# Shaping a minibinder against a fish chemokine-like protein

The target is a chemokine interleukin-8-like domain-containing protein from Percomorphaceae: MKATVGLLLLLLTVYCWAAGRKSVTPGECCFHFFTGRIPVNNIVSVTKTHSDCLEKGFVVHTAKGKRFCVGHSVTWAQDAFNKEQNSD

The starting binder is a 91-residue helical miniprotein: SDDDEEVRAVFAEVRRALAEALARDPERYRPPAERFEEIMRMPLSPRLRLQIRSNLLRYIQLMDDEEVDPEERRQINRDFRRFLERAAALA

Co-folded model of the target and the binder:
């Protein structure tokens, strides 16, 4: 039996297990919230913070590559999130 | 075991990032570093530990951003301290 086969099986097992592990994205949590407005044309994506995060809100990525946290109750962010969920 | 390894690796990365930040600006980073270390010794859930580490890395990124002015830095500090105290209350 070749050692390369054993190594490949080990790597596949680790990869599958890691890929199947809860997709906890710690970077999807927020602690510092932006209180201004972001023009809709500048928004690339809006995602919700993970349900386990202590502070709920939205993560907004902009065309300039900036990442903003916005509060859960902020209506323009809610609208942008809902529109993205229903797009195309 | 894989959870333990991944958690340990992320924890090592956080400590390295914090050590580098402390070397660059000890007055800025010592207070939050001390509080972070104190909180991480508490009986926290694994998910909360990951969130604390992620937010610490993000905090360092925000504070290292040269475009951030002193008033915004003070706000980031207040917000991060508030987050740490909320996390400690759940321990």
């Amino acid at each position: 039996m070749k050692a390369t086969v054993g190594l490949l099986l080990l790597l596949l097992t680790v990869y599958c297990w890691a890929a199947g592990r809860k997709s906890v994205t710690p970077g999807e949590c927020c602690f510092h919230f932006f209180t201004g407005r972001i023009p809709v044309n500048n928004i690339v994506s809006v995602t919700k913070t993970h349900s386990d995060c202590l502070e709920k809100g939205f993560v907004v990525h902009t065309a300039k590559g900036k990442r903003f946290c916005v509060g859960h109750s902020v209506t323009w962010a809610q609208d942008a999130f809902n529109k993205e969920q229903n797009s195309d | 075991s894989d959870d333990d390894e991944e958690v340990r690796a992320v924890f090592a990365e956080v400590r390295r990032a914090l050590a580098e930040a402390l070397a660059r600006d000890p007055e800025r980073y010592r207070p939050p570093a001390e509080r972070f270390e104190e909180i991480m010794r508490m009986p926290l859930s694994p998910r909360l530990r990951l969130q604390i580490r992620s937010n610490l890395l993000r905090y360092i990124q925000l504070m290292d951003d040269e475009e951030v002015d002193p008033e915004e830095r003070r706000q980031i500090n207040r917000d991060f301290r508030r987050f740490l105290e909320r996390a400690a209350a759940l321990a």

The site lies mostly on target loops, including Pro26, Phe31, His32 and Asp52 through Glu55, with Arg67 on a strand. The binder meets it with helices 3 and 4. All structures and outcomes here are computed, not measured, and each effect comes from comparing predicted interfaces.

## Step 1: D2I/Q51Y/D79Q

Binder Asp2 has no stable contact. Gln51 rests on target Cys29 and Cys53 and hydrogen-bonds to the Leu54 backbone, while binder Asp79 touches target Phe31 and hydrogen-bonds to His32. The variant badly underperforms the start in silico, with no reliable placement. Disturbing two hydrogen-bonding positions may explain this, though neither swap is isolated.

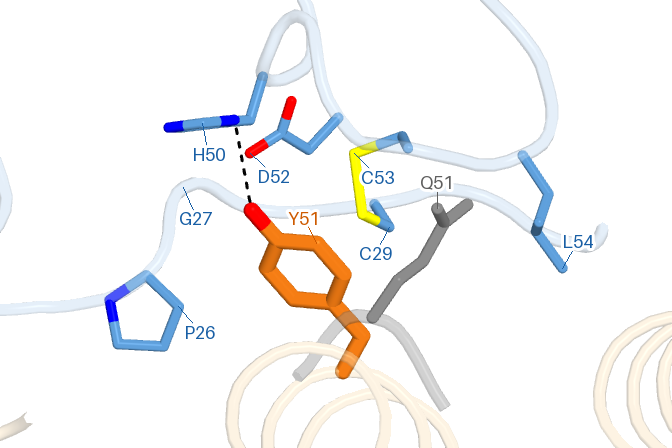
Q51Y near target Cys29, Cys53 and Leu54, with the old side chain gray, the new one orange and target residues blue. The close-ups each come from a single predicted structure, whose polar contacts are dashed; the text follows the consensus of the predictions, so the two can differ.

## Step 2: D3S/L50P/R86F

Binder Asp3 is free, Leu50 grazes target Val24 and Pro26, and binder Arg86 bonds to the target's Leu54 backbone and Glu55. Predicted binding is weaker. The binder shifts, and Phe86 keeps only nonpolar contact with target Leu54. The lost salt bridge could be responsible, as could a proline straining helix 3.

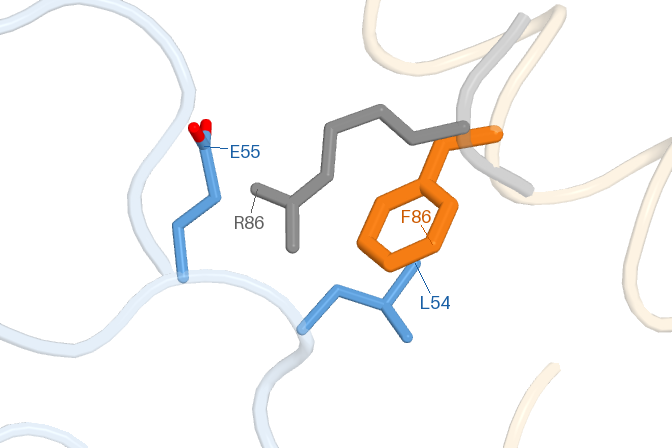
R86F beside target Leu54 and Glu55.

## Step 3: R58I

Binder Arg58 lies against target Phe31 and Arg67, hydrogen-bonding to the latter's backbone despite their like charges. The swap is inferior by the score. Ile58 retains Phe31 but loses Arg67, and binder Ser54 loses its bond to target Gly27. Isoleucine is probably too short to cover both neighbors.

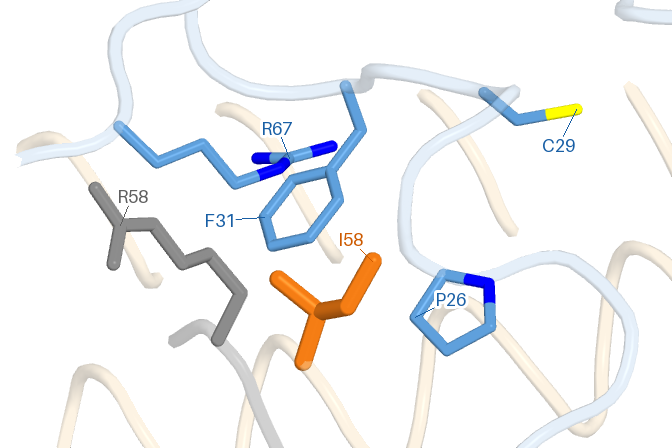
R58I with target Phe31 and Arg67.

## Step 4: D79L

Binder Asp79 contacts target Phe31 and His32, hydrogen-bonding to the histidine. With leucine, the design is far less likely to bind, by the model, and finds no dependable pose. Leucine is similar in size but cannot make that bond, which suggests polarity matters here.

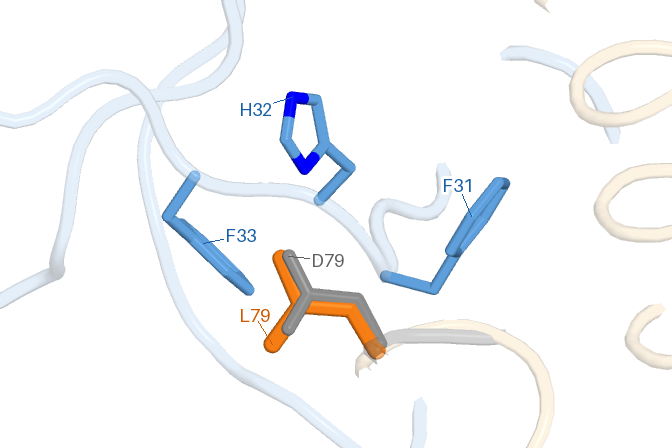
D79L near target Phe31, His32 and Phe33.

## Step 5: S54E

Binder Ser54 hydrogen-bonds to the backbone of target Pro26 and Gly27. Glutamate outperforms it in silico, making this the best design so far. Glu54 only brushes those residues, while a salt bridge appears between binder Asp65 and target Lys66. The local contacts do not explain the gain, though glutamate's greater helix propensity may help.

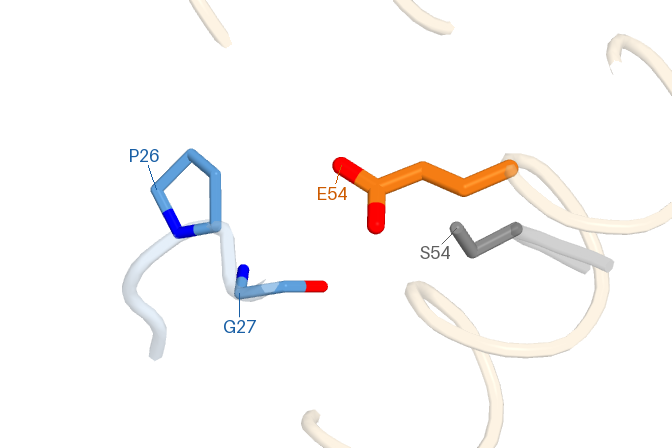
S54E beside target Pro26 and Gly27.

## Step 6: E54Q

Binder Glu54 lightly touches target Pro26 and Gly27. Predicted binding is essentially unchanged with glutamine, which just reaches Gly27. The negative charge therefore seems unnecessary, although Glu54 stays.

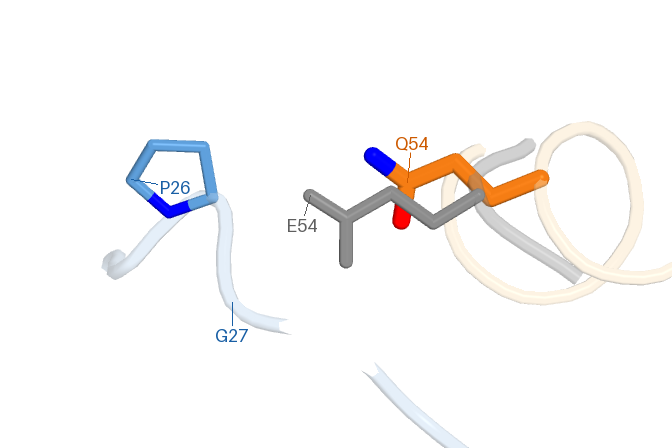
E54Q beside target Pro26 and Gly27.

## Step 7: D2P/R58D/Y59F

Binder Asp2 is unengaged, Arg58 meets target Phe31 and Arg67, and binder Tyr59 meets Phe31. This combination underperforms the best design so far in silico. Phe59 keeps its contact, and Asp58 forms a salt bridge with target Arg67 but leaves Phe31. Packing may be worth more than charge pairing here, although the other swaps could contribute.

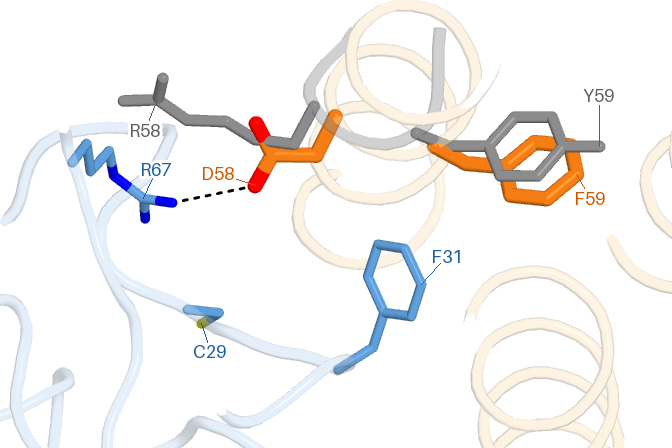
R58D/Y59F with target Cys29, Phe31 and Arg67.

## Step 8: D2W/I76T/R86M

Binder Asp2 has no partner, Ile76 sits against target Phe31 and His32, and binder Arg86 bonds to target Leu54 and Glu55. The result is far inferior by the score. Trp2 reaches target Val24, Thr76 hydrogen-bonds to His32, and binder Arg82 takes over the Glu55 salt bridge. However, Met86 makes no polar bonds, binder Leu62 leaves target Phe31, and binder Glu67 loses target Lys66. The new contacts apparently cannot offset such losses.

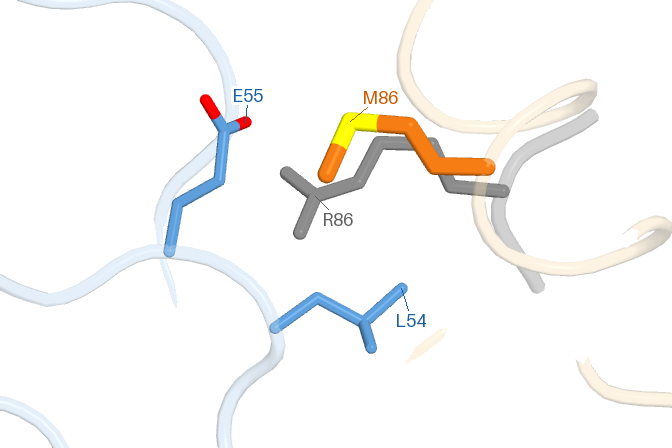
R86M beside target Leu54 and Glu55.

## Step 9: L62S/D65E/F80Q

Binder Leu62 and Phe80 both press on target Phe31, with Leu62 also touching His32, and binder Asp65 pairs with target Lys66. Predicted binding is much weaker, and no convincing complex emerges. Replacing two hydrophobic neighbors of Phe31 with polar ones is a plausible cause.

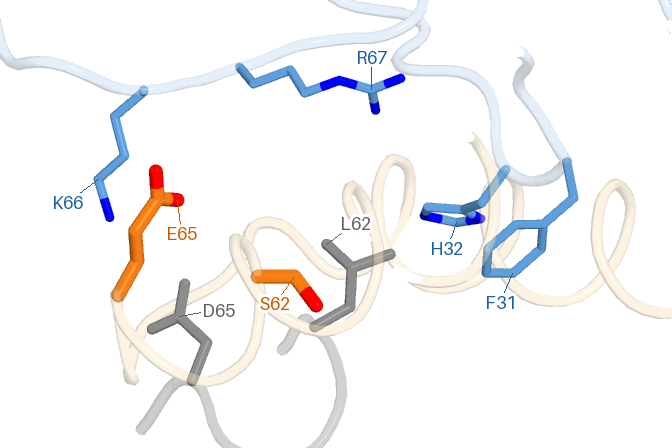
L62S/D65E near target Phe31, His32 and Lys66.

## Step 10: D79S

Binder Asp79 again starts with its Phe31 contact and His32 hydrogen bond on the target. Serine leaves the design less likely to bind, by the model. It preserves both interactions, but binder Leu62 and Gln75 lose His32, and binder Asp65 loses target Lys66. A hydrogen bond alone seems insufficient, so aspartate's charge or shape probably matters too.

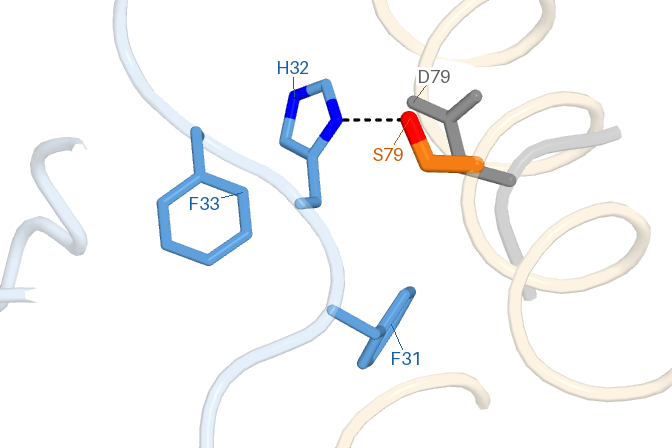
D79S near target Phe31, His32 and Phe33.

## Step 11: R58W

Binder Arg58 spans target Phe31 and Arg67. Tryptophan is about level with it by the score and is not adopted at this step. Its broad ring touches both residues, unlike isoleucine or aspartate, suggesting that reach matters more than charge.

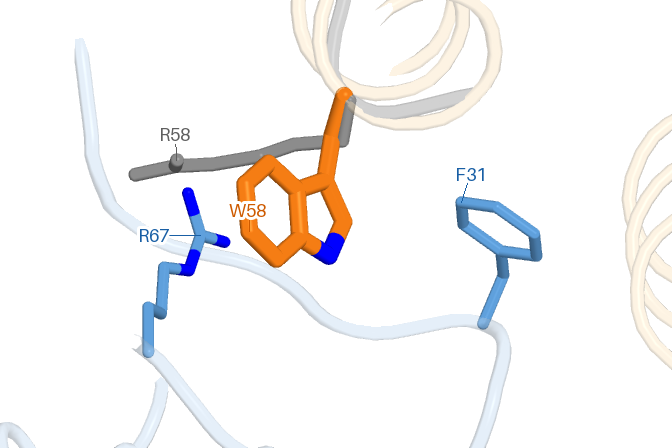
R58W with target Phe31 and Arg67.

## Step 12: D3S

Binder Asp3, on helix 1, holds no lasting contact. The swap makes no real difference in silico, so aspartate remains. Ser3 touches target Thr25 while binder Arg86 loses some contact with target Glu55, and both changes appear minor.

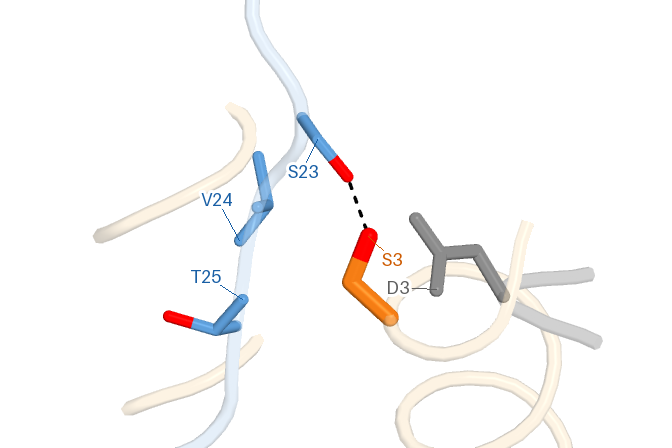
D3S near target Ser23, Val24 and Thr25.

## Step 13: L50Q/I76N/F83I

Binder Leu50 rests on target Val24 and Pro26. The binder's Ile76 and Phe83 flank target Phe31, also touching His32 and Leu54 respectively. The variant is much less likely to bind, by the model, which cannot place it reliably. Three hydrophobic contacts become polar or smaller together, so the blame cannot be divided.

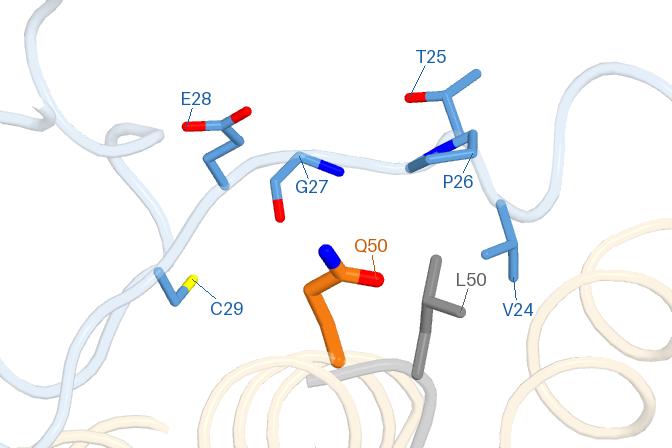
L50Q near target Val24, Thr25 and Pro26.

## Step 14: D2Q/N55W/F80L

Binder Asp2 is away from the interface, while Asn55 and Phe80 both contact target Phe31. Predicted binding falls sharply. Trp55 and Leu80 still touch Phe31, and Trp55 adds target Leu54, but the binder moves, loosening helix 4 from target Leu54 and Glu55. The bulkier tryptophan, the smaller leucine or both may spoil the fit.

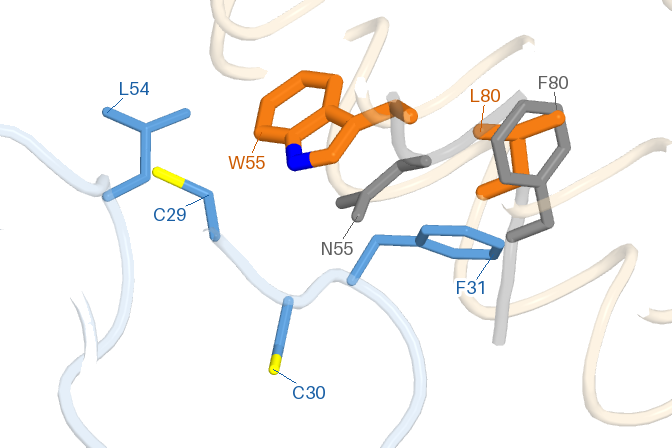
N55W/F80L around target Cys29, Phe31 and Leu54.

## Step 15: R47M/R58W/F83Y

Binder Arg47 forms a salt bridge with target Asp52. Binder Arg58 covers target Phe31 and Arg67, and binder Phe83 covers target Phe31 and Leu54. The trio is superior by the score and becomes the best design so far.

Met47 gives up the salt bridge but lies across target Val24, Pro26 and Asp52, while Trp58 and Tyr83 keep their predecessors' partners. Binder Asp3 and Glu6 also reach target Val24, though binder Leu90 loses target Leu54. Since R58W alone was neutral, the gain probably involves the other swaps, perhaps through broader nonpolar contact.

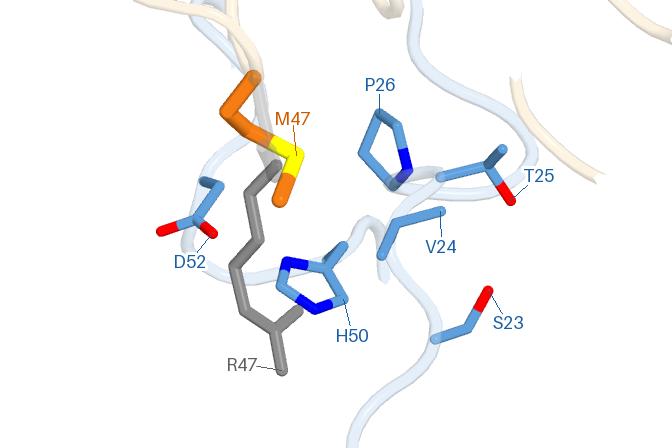
R47M among target Val24, Pro26 and Asp52.

## Step 16: D3S/R15E/A87M

Binder Asp3 now pairs with target Arg21 and touches Val24. Binder Arg15 has no stable partner, and Ala87 skims target Leu54. These swaps underperform by a wide margin in silico and are dropped. Met87 settles against Leu54, but the pose shifts, binder Ser3 and Glu6 lie off target Val24, and binder Gln51 loses contacts with target Asp52 and Cys53. D3S was harmless before Asp3 had partners, so it may cost more now, but the other swaps could equally be responsible.

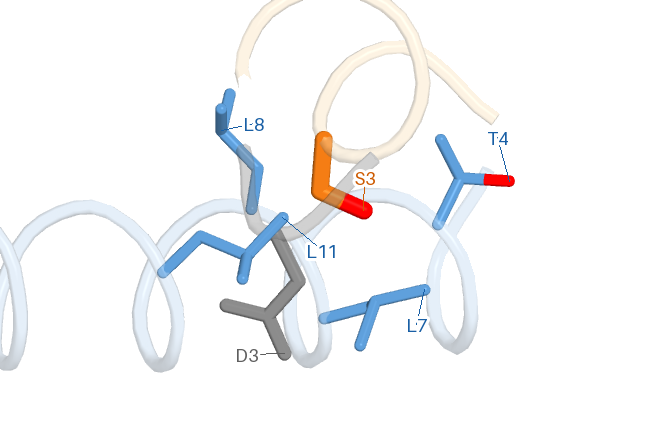
D3S with target Thr4, Leu7, Leu8 and Leu11.

## The resulting design

The overall best comes from step 15 and carries R47M/S54E/R58W/F83Y. Its interface is confidently modelled, and its predicted binding is far stronger than the start's.

Final sequence: SDDDEEVRAVFAEVRRALAEALARDPERYRPPAERFEEIMRMPLSPMLRLQIRENLLWYIQLMDDEEVDPEERRQINRDFRRYLERAAALA

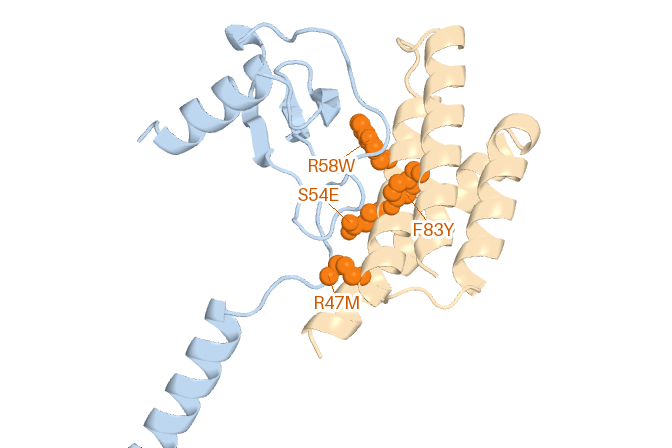
The final complex, with the target pale blue, the binder pale orange and the changed side chains as orange spheres.

## What this target wants

The predictions favor enclosing target Phe31 with binder Asn55, Tyr59, Leu62, Ile76, Phe80 and an aromatic at 83. Binder position 58 suits a large side chain, arginine or tryptophan, that reaches both Phe31 and target Arg67. Position 79 has the clearest preference, for aspartate beside target His32.

Around this center, the favored design keeps binder Gln51 against the target backbone, Arg86 paired with target Glu55, and Asp65 and Glu67 paired with target Lys66. Binder Met47, Leu50 and helix 1 cover the target's Val24 loop, and binder position 54 does better with glutamate or glutamine than serine. Support for many of these positions comes only from contacts and combined swaps.

The predictions argue against leucine or serine at binder position 79, short side chains at 58, and combinations that shrink the hydrophobic residues around target Phe31 or make them polar.